# DUF3173 domain-containing protein (Bacillales): antibody Fv mutation log

Target, DUF3173 domain-containing protein: MRKITVEKTARILNDFNISFTEGAVKSLVQRQLLKTVPLEYEKRRNSKYNFAIPIKTLGDFLRDKGFTDDEIKNALPYGVEI

Starting antibody, heavy and light chains, each numbered sequentially: VH: EVQLQESGPSLVKPSQTLSLTCSVTGDSVTDYAWSWIRKFPGNKLEYMGYIDEDGGTHYHPSLKSRISITRDTSKNQHYLQLSSVTTEDTATYYCANRFGNYWGEGTLVTVSA VL: DIVLTQSPATLSVTPGDSVSLSCRASQSVSTLLHWYQQKSHESPRLLIKYTKRLQSGIPSRFSGSGSGTDFTLSINSVETEDFGMYFCQQVRRRHRTFGGGTKLEIK

Co-folded model of the target and the binder:
């Protein structure tokens, strides 16, 4: 399952002018607007959090905000499919 | 807040290798794809290439034989090397993120004998 | 390569005028086109992503439209801080390209 850290999620949402902070991402998670999965121990040196957002979940969230598949794909890390 | 700063020599002799550093603060170098762009005299912009979040690189075809973009995650820096420079490589060099929201101040590099 | 042709090359206006800047692509880029402003001695500043999505901190007098090969940046009631260079950039291909620019200058 491909997933993205809370930190990188915040950067992507900022790029779309949806939210600007990691705290805003955490709020979306707490409100169940973004689902999460565990983040593996060996990858946590790149993140402050023990959970991550699946790429499909982030794509669906952006699609609901009216972004096209081309725009979403362009904004994600290279090599990631939605 | 993400900040970018280019550093390196302002004068390089023909046939030498141009080496520039981009220092990133306020975010990790692995959080974005990082780009190098240059602006020639006459206000023409050229997208030189980028290094992606996984360390993969993609270069302008005309530069492919001479360019290298690398990074050092422990120093939170990424680098441009352009070999075998000529006076036609005289330009202002910028580092930026892939989306273009964050740019360095730019550094003028003159290639002159 | 996708070639971007910007017109006009220079546009002379009085503050308060409304203007449109054109960017035409040699092949379709869908909506994957960005607009930048660059003033003298400054770095480029991203104005608009993906044809029409205004960036944070950019005044609402800027707007973008178009799709495919024909794109327009519009400035409603130009202000003195708006003078400078404007560039379009296609992001459809990994080998990204910029247009040649339009200079917006005071009449």
């Amino acid at each position: 399952m491909r997933k993205i850290t809370v930190e990188k999620t915040a950067r992507i949402l900022n790029d779309f002018n949806i939210s600007f902070t990691e705290g805003a991402v955490k709020s979306l998670v707490q409100r169940q607007l973004l689902k999460t999965v565990p983040l593996e121990y060996e990858k946590r040196r790149n993140s402050k959090y023990n959970f991550a957002i699946p790429i499909k979940t982030l794509g669906d969230f952006l699609r609901d905000k009216g972004f096209t598949d081309d725009e979403i794909k362009n904004a994600l890390p290279y090599g990631v499919e939605i | 807040e993400v900040q970018l700063q280019e550093s390196g020599p302002s004068l390089v002799k023909p046939s030498q290798t141009l080496s520039l550093t981009c220092s990133v603060t306020g975010d990790s170098v692995t959080d974005y794809a990082w780009s190098w762009i240059r602006k020639f005299p006459g206000n023409k912009l050229e997208y030189m290439g980028y290094i992606d979040e996984d360390g993969g690189t993609h270069y302008h075809p005309s530069l492919k034989s001479r360019i290298s973009i690398t990074r050092d995650t422990s120093k939170n820096q990424h680098y441009l090397q352009l070999s075998s420079v000529t006076t036609e490589d005289t330009a202002t060099y910028y580092c930026a993120n892939r989306f273009g929201n964050y740019w360095g101040e730019g550094t003028l590099v003159t290639v002159s004998a | 390569d996708i070639v971007l042709t910007q017109s006009p090359a220079t546009l002379s206006v009085t503050p308060g005028d409304s203007v449109s800047l054109s960017c035409r692509a040699s092949q379709s880029v869908s909506t994957l086109l960005h607009w930048y402003q660059q003033k003298s001695h400054e770095s480029p500043r991203l104005l608009i992503k993906y044809t029409k999505r205004l960036q944070s901190g950019i005044p609402s007098r800027f707007s973008g439209s178009g799709s495919g090969t024909d794109f327009t940046l519009s400035i409603n009631s130009v202000e003195t801080e708006d003078f400078g260079m404007y560039f379009c950039q296609q992001v459809r291909r990994r080998h990204r390209t910029f247009g040649g620019g339009t200079k917006l200058e005071i009449k």

Every structure and binding label here is computed, with the labels resting on how well predicted interfaces score, and nothing has been measured.

## Light Y50N

Here light Y50N, in CDR-L2, is predicted to lower binding by a large margin, so the starting design stays the running best. Y50 packs on target F16, E71 and N74 and also hydrogen-bonds to N74. The mutant has no reliable modelled pose, so N50's own contacts can't be read. A likely reason is that asparagine is polar but too small, and not aromatic, to cover the same surface.

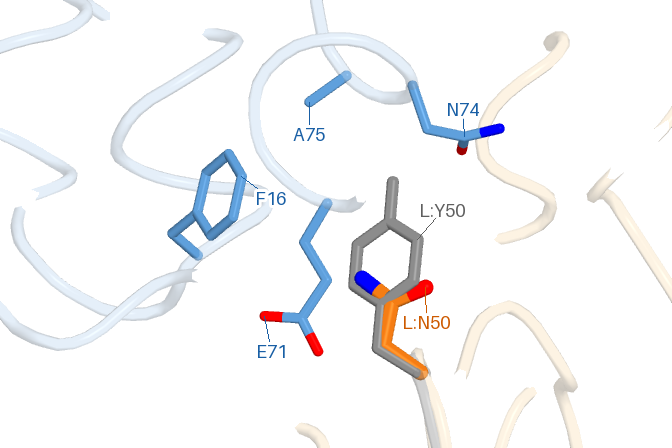
Light Y50N with target F16, E71, N74 and A75 in blue, the old side chain in gray and the new one in orange. In every panel, a dashed line is a polar contact in that particular model; the discussion ignores those that don't recur across predictions.

## Light R53H

Variant R53H on the light chain, in CDR-L2; predicted affinity is increased relative to the running best, and the mutant is carried forward. R53 packs on target F67 and forms a salt bridge with target E71. H53 keeps the F67 packing but loses the salt bridge. The pose also shifts: heavy E53 now pairs with target R11 and heavy D54 with target K8, while heavy D27 loses its salt bridge with R11. The new charge pairs probably outweigh the lost ones.

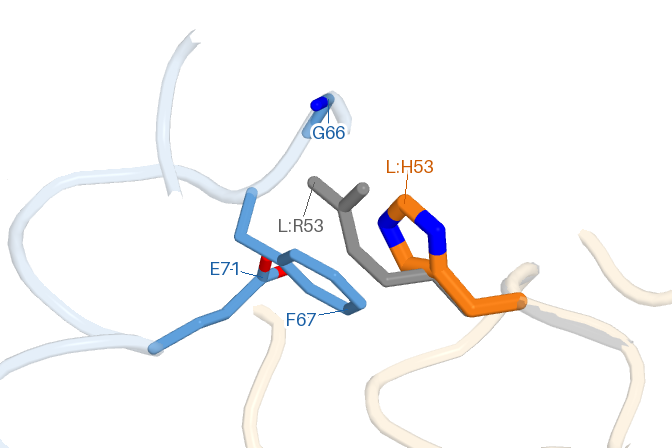
Light R53H, with target G66, F67 and E71.

## Heavy Y102D

Heavy Y102D, in CDR-H3, is predicted to be unfavorable for binding, and the running best stands. Y102 packs on target N14 and hydrogen-bonds to it; D102 has no lasting contact with the target. Heavy N101 also loses its hydrogen bond to the backbone of N14, and light K49 no longer packs on target F16 and F67. Aspartate is smaller and lacks the aromatic ring, which plausibly explains the lost packing.

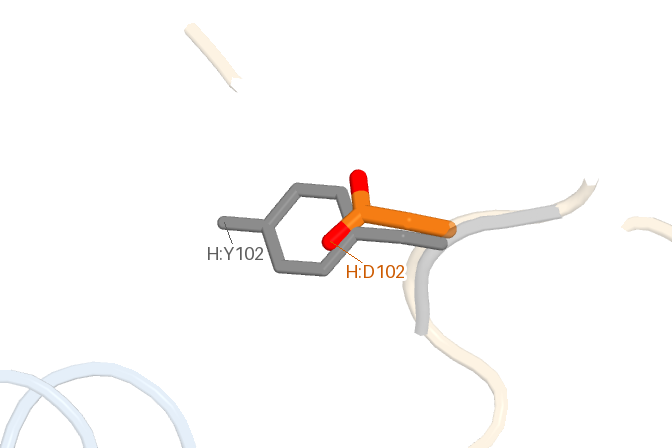
Heavy Y102D, with no target residue close enough to be drawn.

## Heavy D54Y and N101H

Here heavy D54Y, in CDR-H2, and heavy N101H, in CDR-H3, are together predicted to lower binding, so neither is kept. D54 forms a salt bridge with target K8, whereas Y54 packs on K8 and P77. N101 hydrogen-bonds to the backbone of target N14, whereas H101 packs on D15. Heavy E53 also loses its salt bridge with target R11. Tyrosine can't replace aspartate's negative charge near lysine, a probable part of the loss, though the two mutations aren't separated.

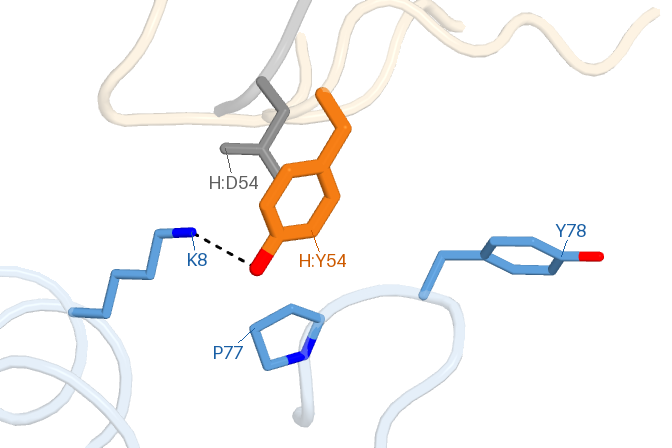
Heavy D54Y, with target K8, P77 and Y78.

## Heavy Y102F and light Y50R

Variant Y102F on the heavy chain with Y50R on the light chain; predicted affinity is strongly decreased relative to the running best, which is retained. Y102 packs on and hydrogen-bonds to target N14. Y50 now packs on target F16, F67, E71 and N74, with hydrogen bonds to N74 and the backbone of E71. The model gives no dependable placement for either replacement. Phenylalanine lacks the hydroxyl and arginine lacks the aromatic ring, so both could contribute; the pair can't say how much.

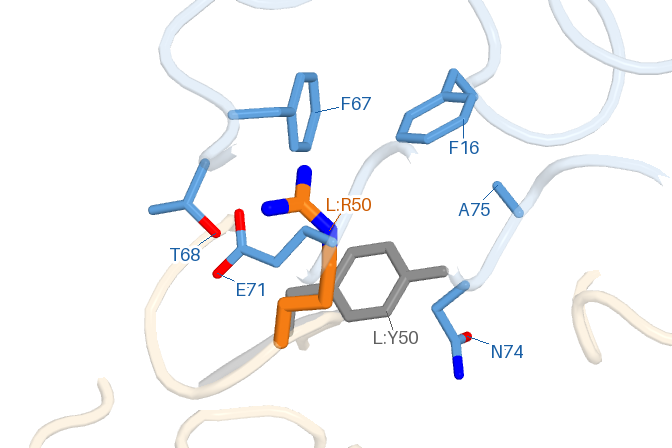
Light Y50R, with target F16, F67, T68, E71, N74 and A75.

## Heavy F99Y with light T31A, L32W and R94Y

The set of heavy F99Y (CDR-H3), light T31A and L32W (CDR-L1) and light R94Y (CDR-L3) is predicted to be highly unfavorable for binding. The running best is unchanged. Before mutation, F99 packs on target D15, T31 hydrogen-bonds to E71, L32 packs on E71 and N74, and R94 both packs on and hydrogen-bonds to Y78. Afterwards the modelled pose is too uncertain to read. Alanine can't make T31's side-chain hydrogen bond and tryptophan is much bulkier than leucine, but the blame can't be divided among four mutations.

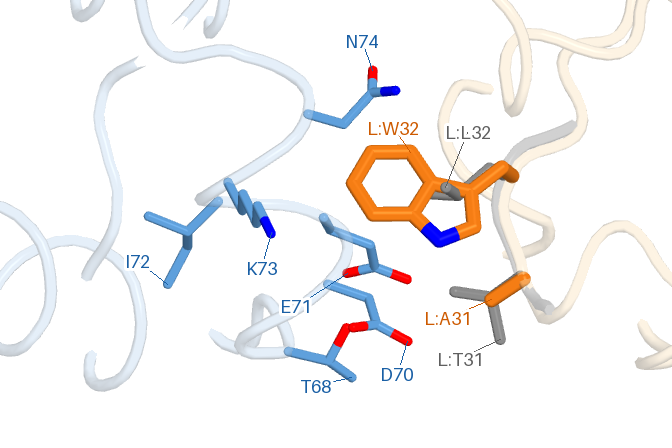
Light L32W and T31A, with target T68, D70, E71, I72, K73 and N74.

## Heavy Y102N and light V91I

Here heavy Y102N and light V91I, in the two CDR3 loops, are predicted to lower binding greatly, and the running best stays in place. Y102 again supplies packing and a hydrogen bond to target N14, while V91 uses its backbone to hydrogen-bond to target N74. No trustworthy pose emerges for the mutant. Asparagine offers less surface than tyrosine, a plausible cost, but the bulkier isoleucine may matter too.

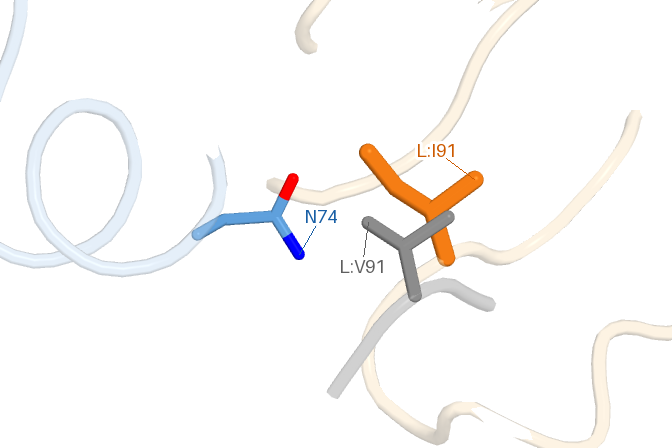
Light V91I, with target N74.

## Light H53Y and V91T

Variant H53Y with V91T, both on the light chain; predicted affinity is much decreased relative to the running best, so neither mutation is adopted. The local contacts look sound: Y53 still packs on target F67, and T91 keeps its backbone hydrogen bond to target N74 and adds one from its side chain. But the pose shifts, and heavy E53 and D54 lose their salt bridges with target R11 and K8, while heavy D27 regains one with R11. That net loss of charge pairing may account for some of the drop.

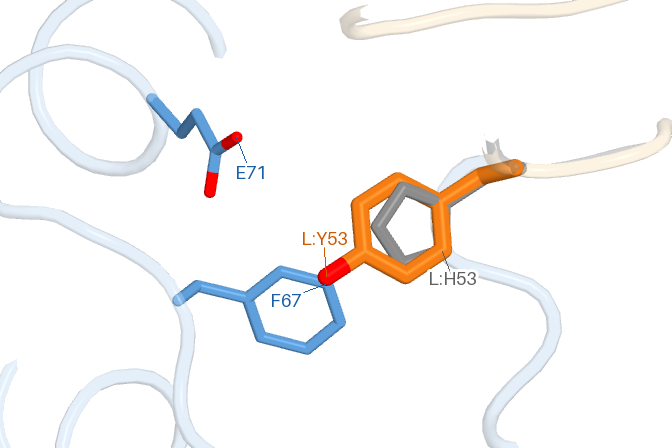
Light H53Y, with target F67 and E71.

## Heavy Y32H and light S30P

The pair of heavy Y32H (CDR-H1) and light S30P (CDR-L1) is predicted to be unfavorable for binding, and the running best holds. H32 keeps Y32's packing on target R11 and adds a hydrogen bond to it. P30 loses S30's hydrogen bond to target D70 and makes little contact there, as might be expected without a hydroxyl. Heavy E53 also loses its salt bridge with R11. The separate effects remain unknown.

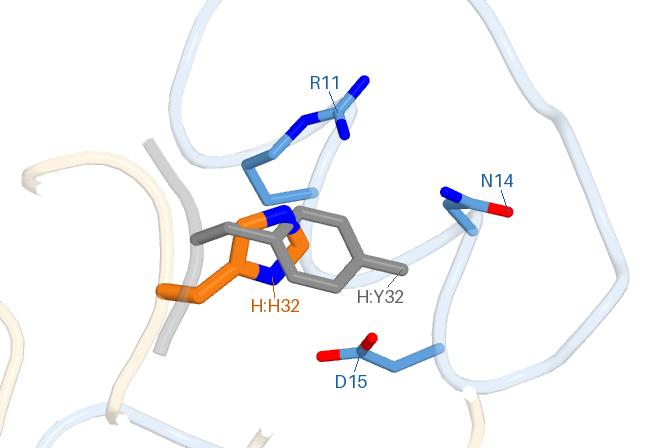
Heavy Y32H, with target R11, N14 and D15.

## Heavy Y32R

Here heavy Y32R is predicted to raise binding, and it becomes part of the running best. Y32 only packs on target R11. R32 keeps that packing, hydrogen-bonds to N14 and forms a salt bridge with D15. Elsewhere, heavy D27 pairs with R11 again, while the heavy E53–R11 and D54–K8 salt bridges are lost. The likeliest gain is arginine's positive charge meeting the acidic D15, even with R11 nearby.

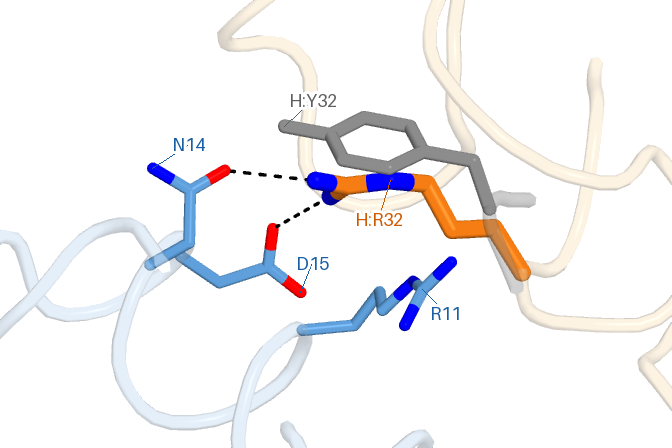
Heavy Y32R, with target R11, N14 and D15.

## Heavy R32I and F99M with light Q55D and V91T

Variant R32I and F99M on the heavy chain with Q55D and V91T on the light chain; predicted affinity is heavily decreased relative to the running best, which remains. I32 still packs on target R11 but loses the links to N14 and D15. M99 keeps D15 and loses A75. D55 and T91 preserve the earlier hydrogen bonds to N17 and N74. Heavy E53 and D54 regain salt bridges with R11 and K8, but D27 and D31 lose theirs with R11. Isoleucine has no charge to offer D15, one probable cost among four changes.

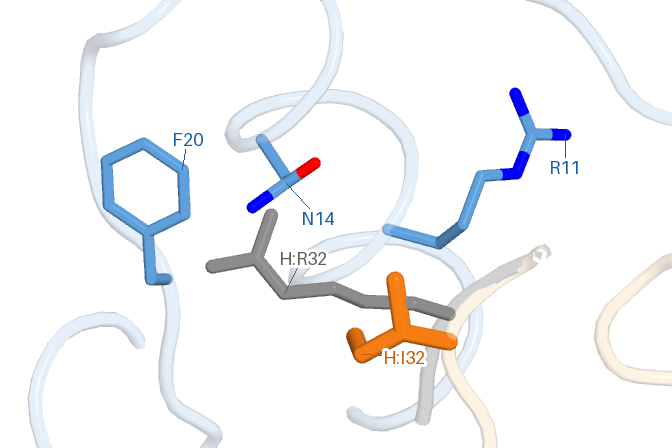
Heavy R32I, with target R11, N14 and F20.

## Light L32Q and L54I

The pair of light L32Q (CDR-L1) and L54I (CDR-L2) is predicted to be very unfavorable for binding, and the running best is kept. L32 packs on target D70, E71 and N74; L54 makes only slight contact with N17. The mutant's modelled pose is unreliable. Swapping leucine's greasy side chain for a polar one may weaken the packing, though L54I isn't tested separately.

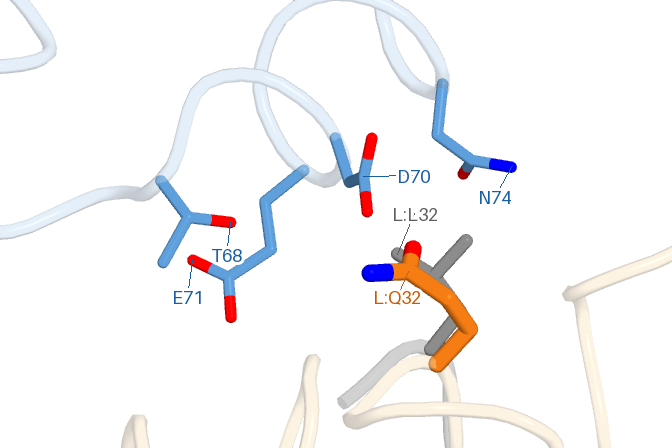
Light L32Q, with target T68, D70, E71 and N74.

## Light S56L and V91T

Here light S56L, in CDR-L2, and V91T, in CDR-L3, are together predicted to raise binding, and both are carried forward. S56 packs on target N17; L56 packs on F20 instead, a reasonable match between nonpolar side chains. T91 keeps the backbone hydrogen bond to target N74 and adds a side-chain one. Heavy D54 gains a salt bridge with target R2, while heavy Y102 loses its packing on N14. The gain belongs to the pair, not to either mutation alone.

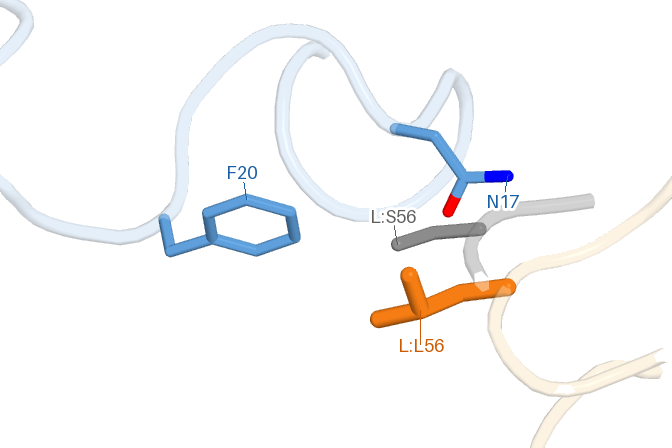
Light S56L, with target N17 and F20.

## Light L32S and Y50S

Variant L32S with Y50S on the light chain; predicted affinity is drastically decreased relative to the running best, which is unchanged. L32 packs on target D70, E71 and N74. Y50 packs on F16, F67, E71 and N74 and hydrogen-bonds to N74 and the backbone of E71. Once more, the mutant's pose is too uncertain to show what replaces these contacts. Two small serines probably leave much of this surface uncovered.

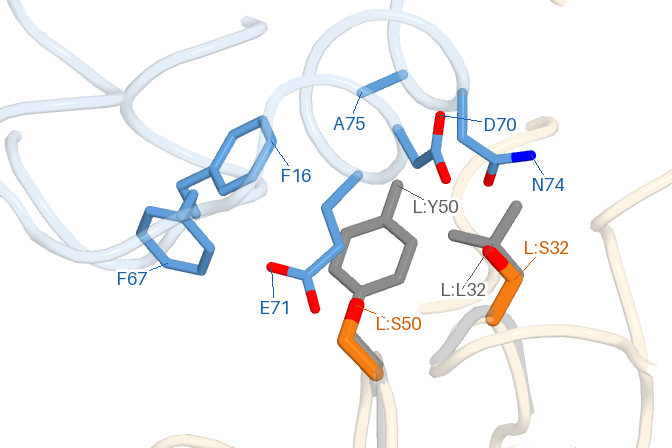
Light Y50S and L32S, with target F16, F67, D70, E71, N74 and A75.

## Heavy E53D

Heavy E53D, in CDR-H2, is predicted to be neutral for binding, so the running best keeps E53. E53 packs on target K8 and P77. D53 still packs on K8 and adds a salt bridge with it, but heavy D54 loses its salt bridge with target R2. Both side chains are acidic, and one charge pair seems to be exchanged for another.

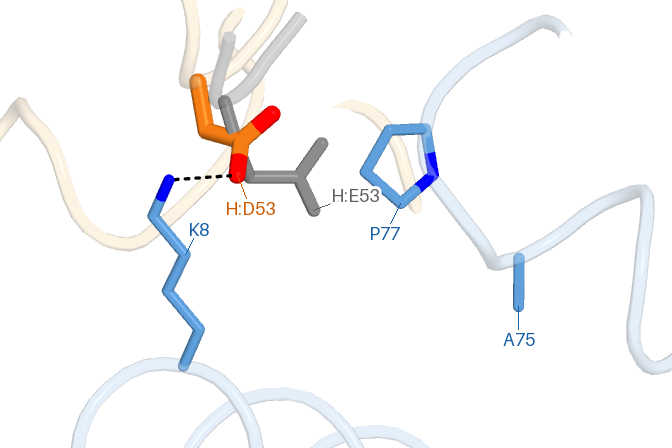
Heavy E53D, with target K8, A75 and P77.

## Heavy D31Y and R32W

Here heavy D31Y and R32W, neighbors in CDR-H1, are together predicted to lower binding, and neither is retained. D31 and Y31 both make only slight target contact. W32 packs on target R11 and N14 but loses R32's hydrogen bond to N14 and salt bridge with D15. Heavy D27 and D54 also lose salt bridges with R11 and R2, while E53 gains one with R11. Tryptophan's lack of charge is a plausible part of the cost.

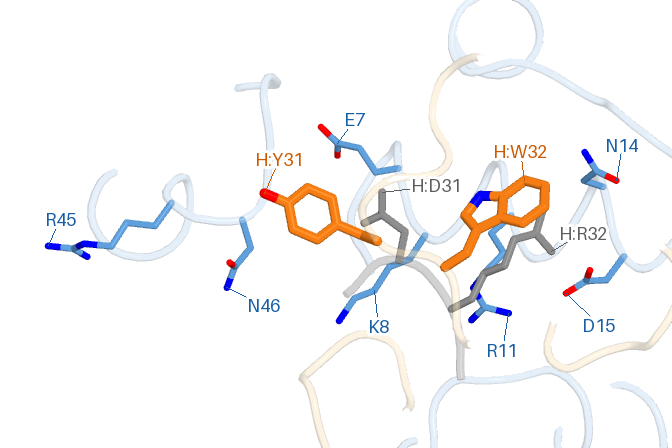
Heavy R32W and D31Y, with target E7, K8, R11, N14, D15, R45 and N46.

## Light Y50Q

Variant Y50Q on the light chain; predicted affinity is greatly decreased relative to the running best, which stays as it was. Y50 has the same broad packing and hydrogen bonds to target E71 and N74 as before, and the model offers no clear pose for Q50. Glutamine can hydrogen-bond but has no aromatic ring, so polarity alone is probably not enough here.

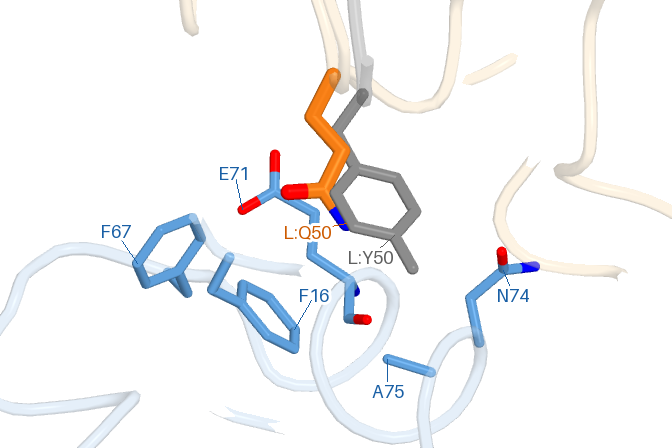
Light Y50Q, with target F16, F67, E71, N74 and A75.

## Heavy T30A, D31H and F99N with light L32V

The set of heavy T30A and D31H (CDR-H1), heavy F99N (CDR-H3) and light L32V (CDR-L1) is predicted to be favorable for binding, and all four mutations enter the running best. A30 makes as little contact with target K8 as T30 does. H31 packs on target E7 and R11. N99 keeps D15 but gives up F16 and A75. V32 still packs on D70, E71 and N74, plausibly because it stays nonpolar. The contacts are mixed and don't show which mutation helps.

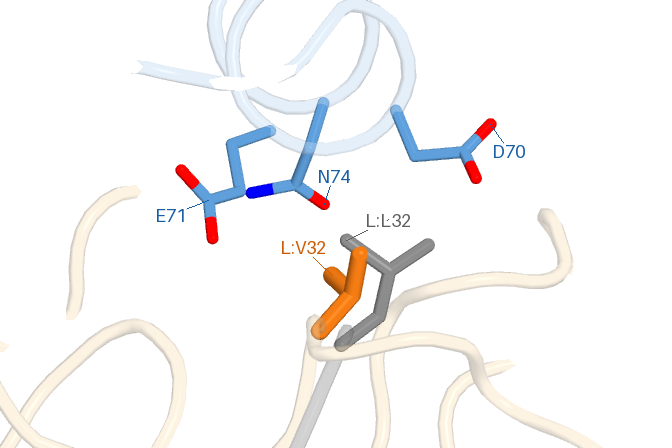
Light L32V, with target D70, E71 and N74.

## Best design

The last running best is the best design overall, predicted to bind far better than the start. It carries heavy T30A, D31H, Y32R and F99N, and light L32V, R53H, S56L and V91T.

Best design, heavy and light chains: VH: EVQLQESGPSLVKPSQTLSLTCSVTGDSVAHRAWSWIRKFPGNKLEYMGYIDEDGGTHYHPSLKSRISITRDTSKNQHYLQLSSVTTEDTATYYCANRNGNYWGEGTLVTVSA VL: DIVLTQSPATLSVTPGDSVSLSCRASQSVSTVLHWYQQKSHESPRLLIKYTKHLQLGIPSRFSGSGSGTDFTLSINSVETEDFGMYFCQQTRRRHRTFGGGTKLEIK

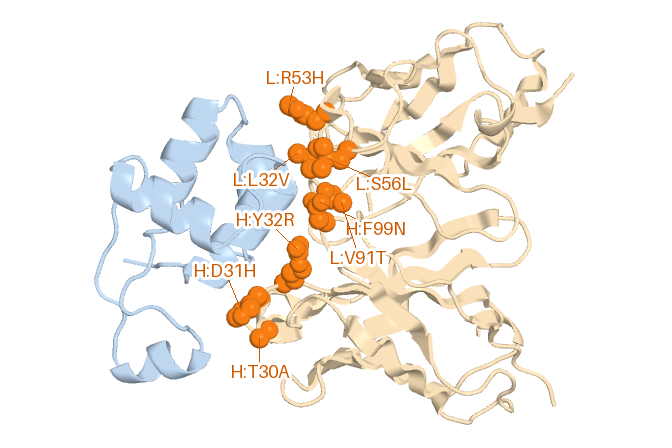
The whole complex, with the target in pale blue, the binder in pale orange and the side chains that differ from the start as orange spheres.

## What this target wants from a binder

The predictions favor tyrosine at light 50, against target F16, E71 and N74. Asparagine and glutamine each fail alone; arginine and serine fail in pairs. An aromatic side chain that can also hydrogen-bond seems to suit this spot.

At heavy 32, the predictions favor arginine, which reaches target N14 and D15. Histidine, isoleucine and tryptophan all appear in weaker mutants, though always with other mutations.

Light 32 appears to want a modest nonpolar side chain. Leucine and valine both occur in running bests, while tryptophan, glutamine and serine occur only in failed combinations.

Acidic side chains at heavy 27, 53 and 54 suit target R2, K8 and R11, although the pairings change between poses. Glutamate and aspartate are about equal at heavy 53. Avoid giving up the charge at heavy 54 without a test of D54Y alone.

Histidine is favored over arginine at light 53; tyrosine is doubtful, having been tried only with V91T. Threonine at light 91 appears in both good and bad combinations, so its own effect is open, as is that of leucine at light 56.

Heavy 102 is best left as tyrosine: aspartate alone is worse, and phenylalanine and asparagine fail in pairs. Heavy 99 gives no firm rule, since asparagine arrives in a favorable group while tyrosine and methionine sit in unfavorable ones.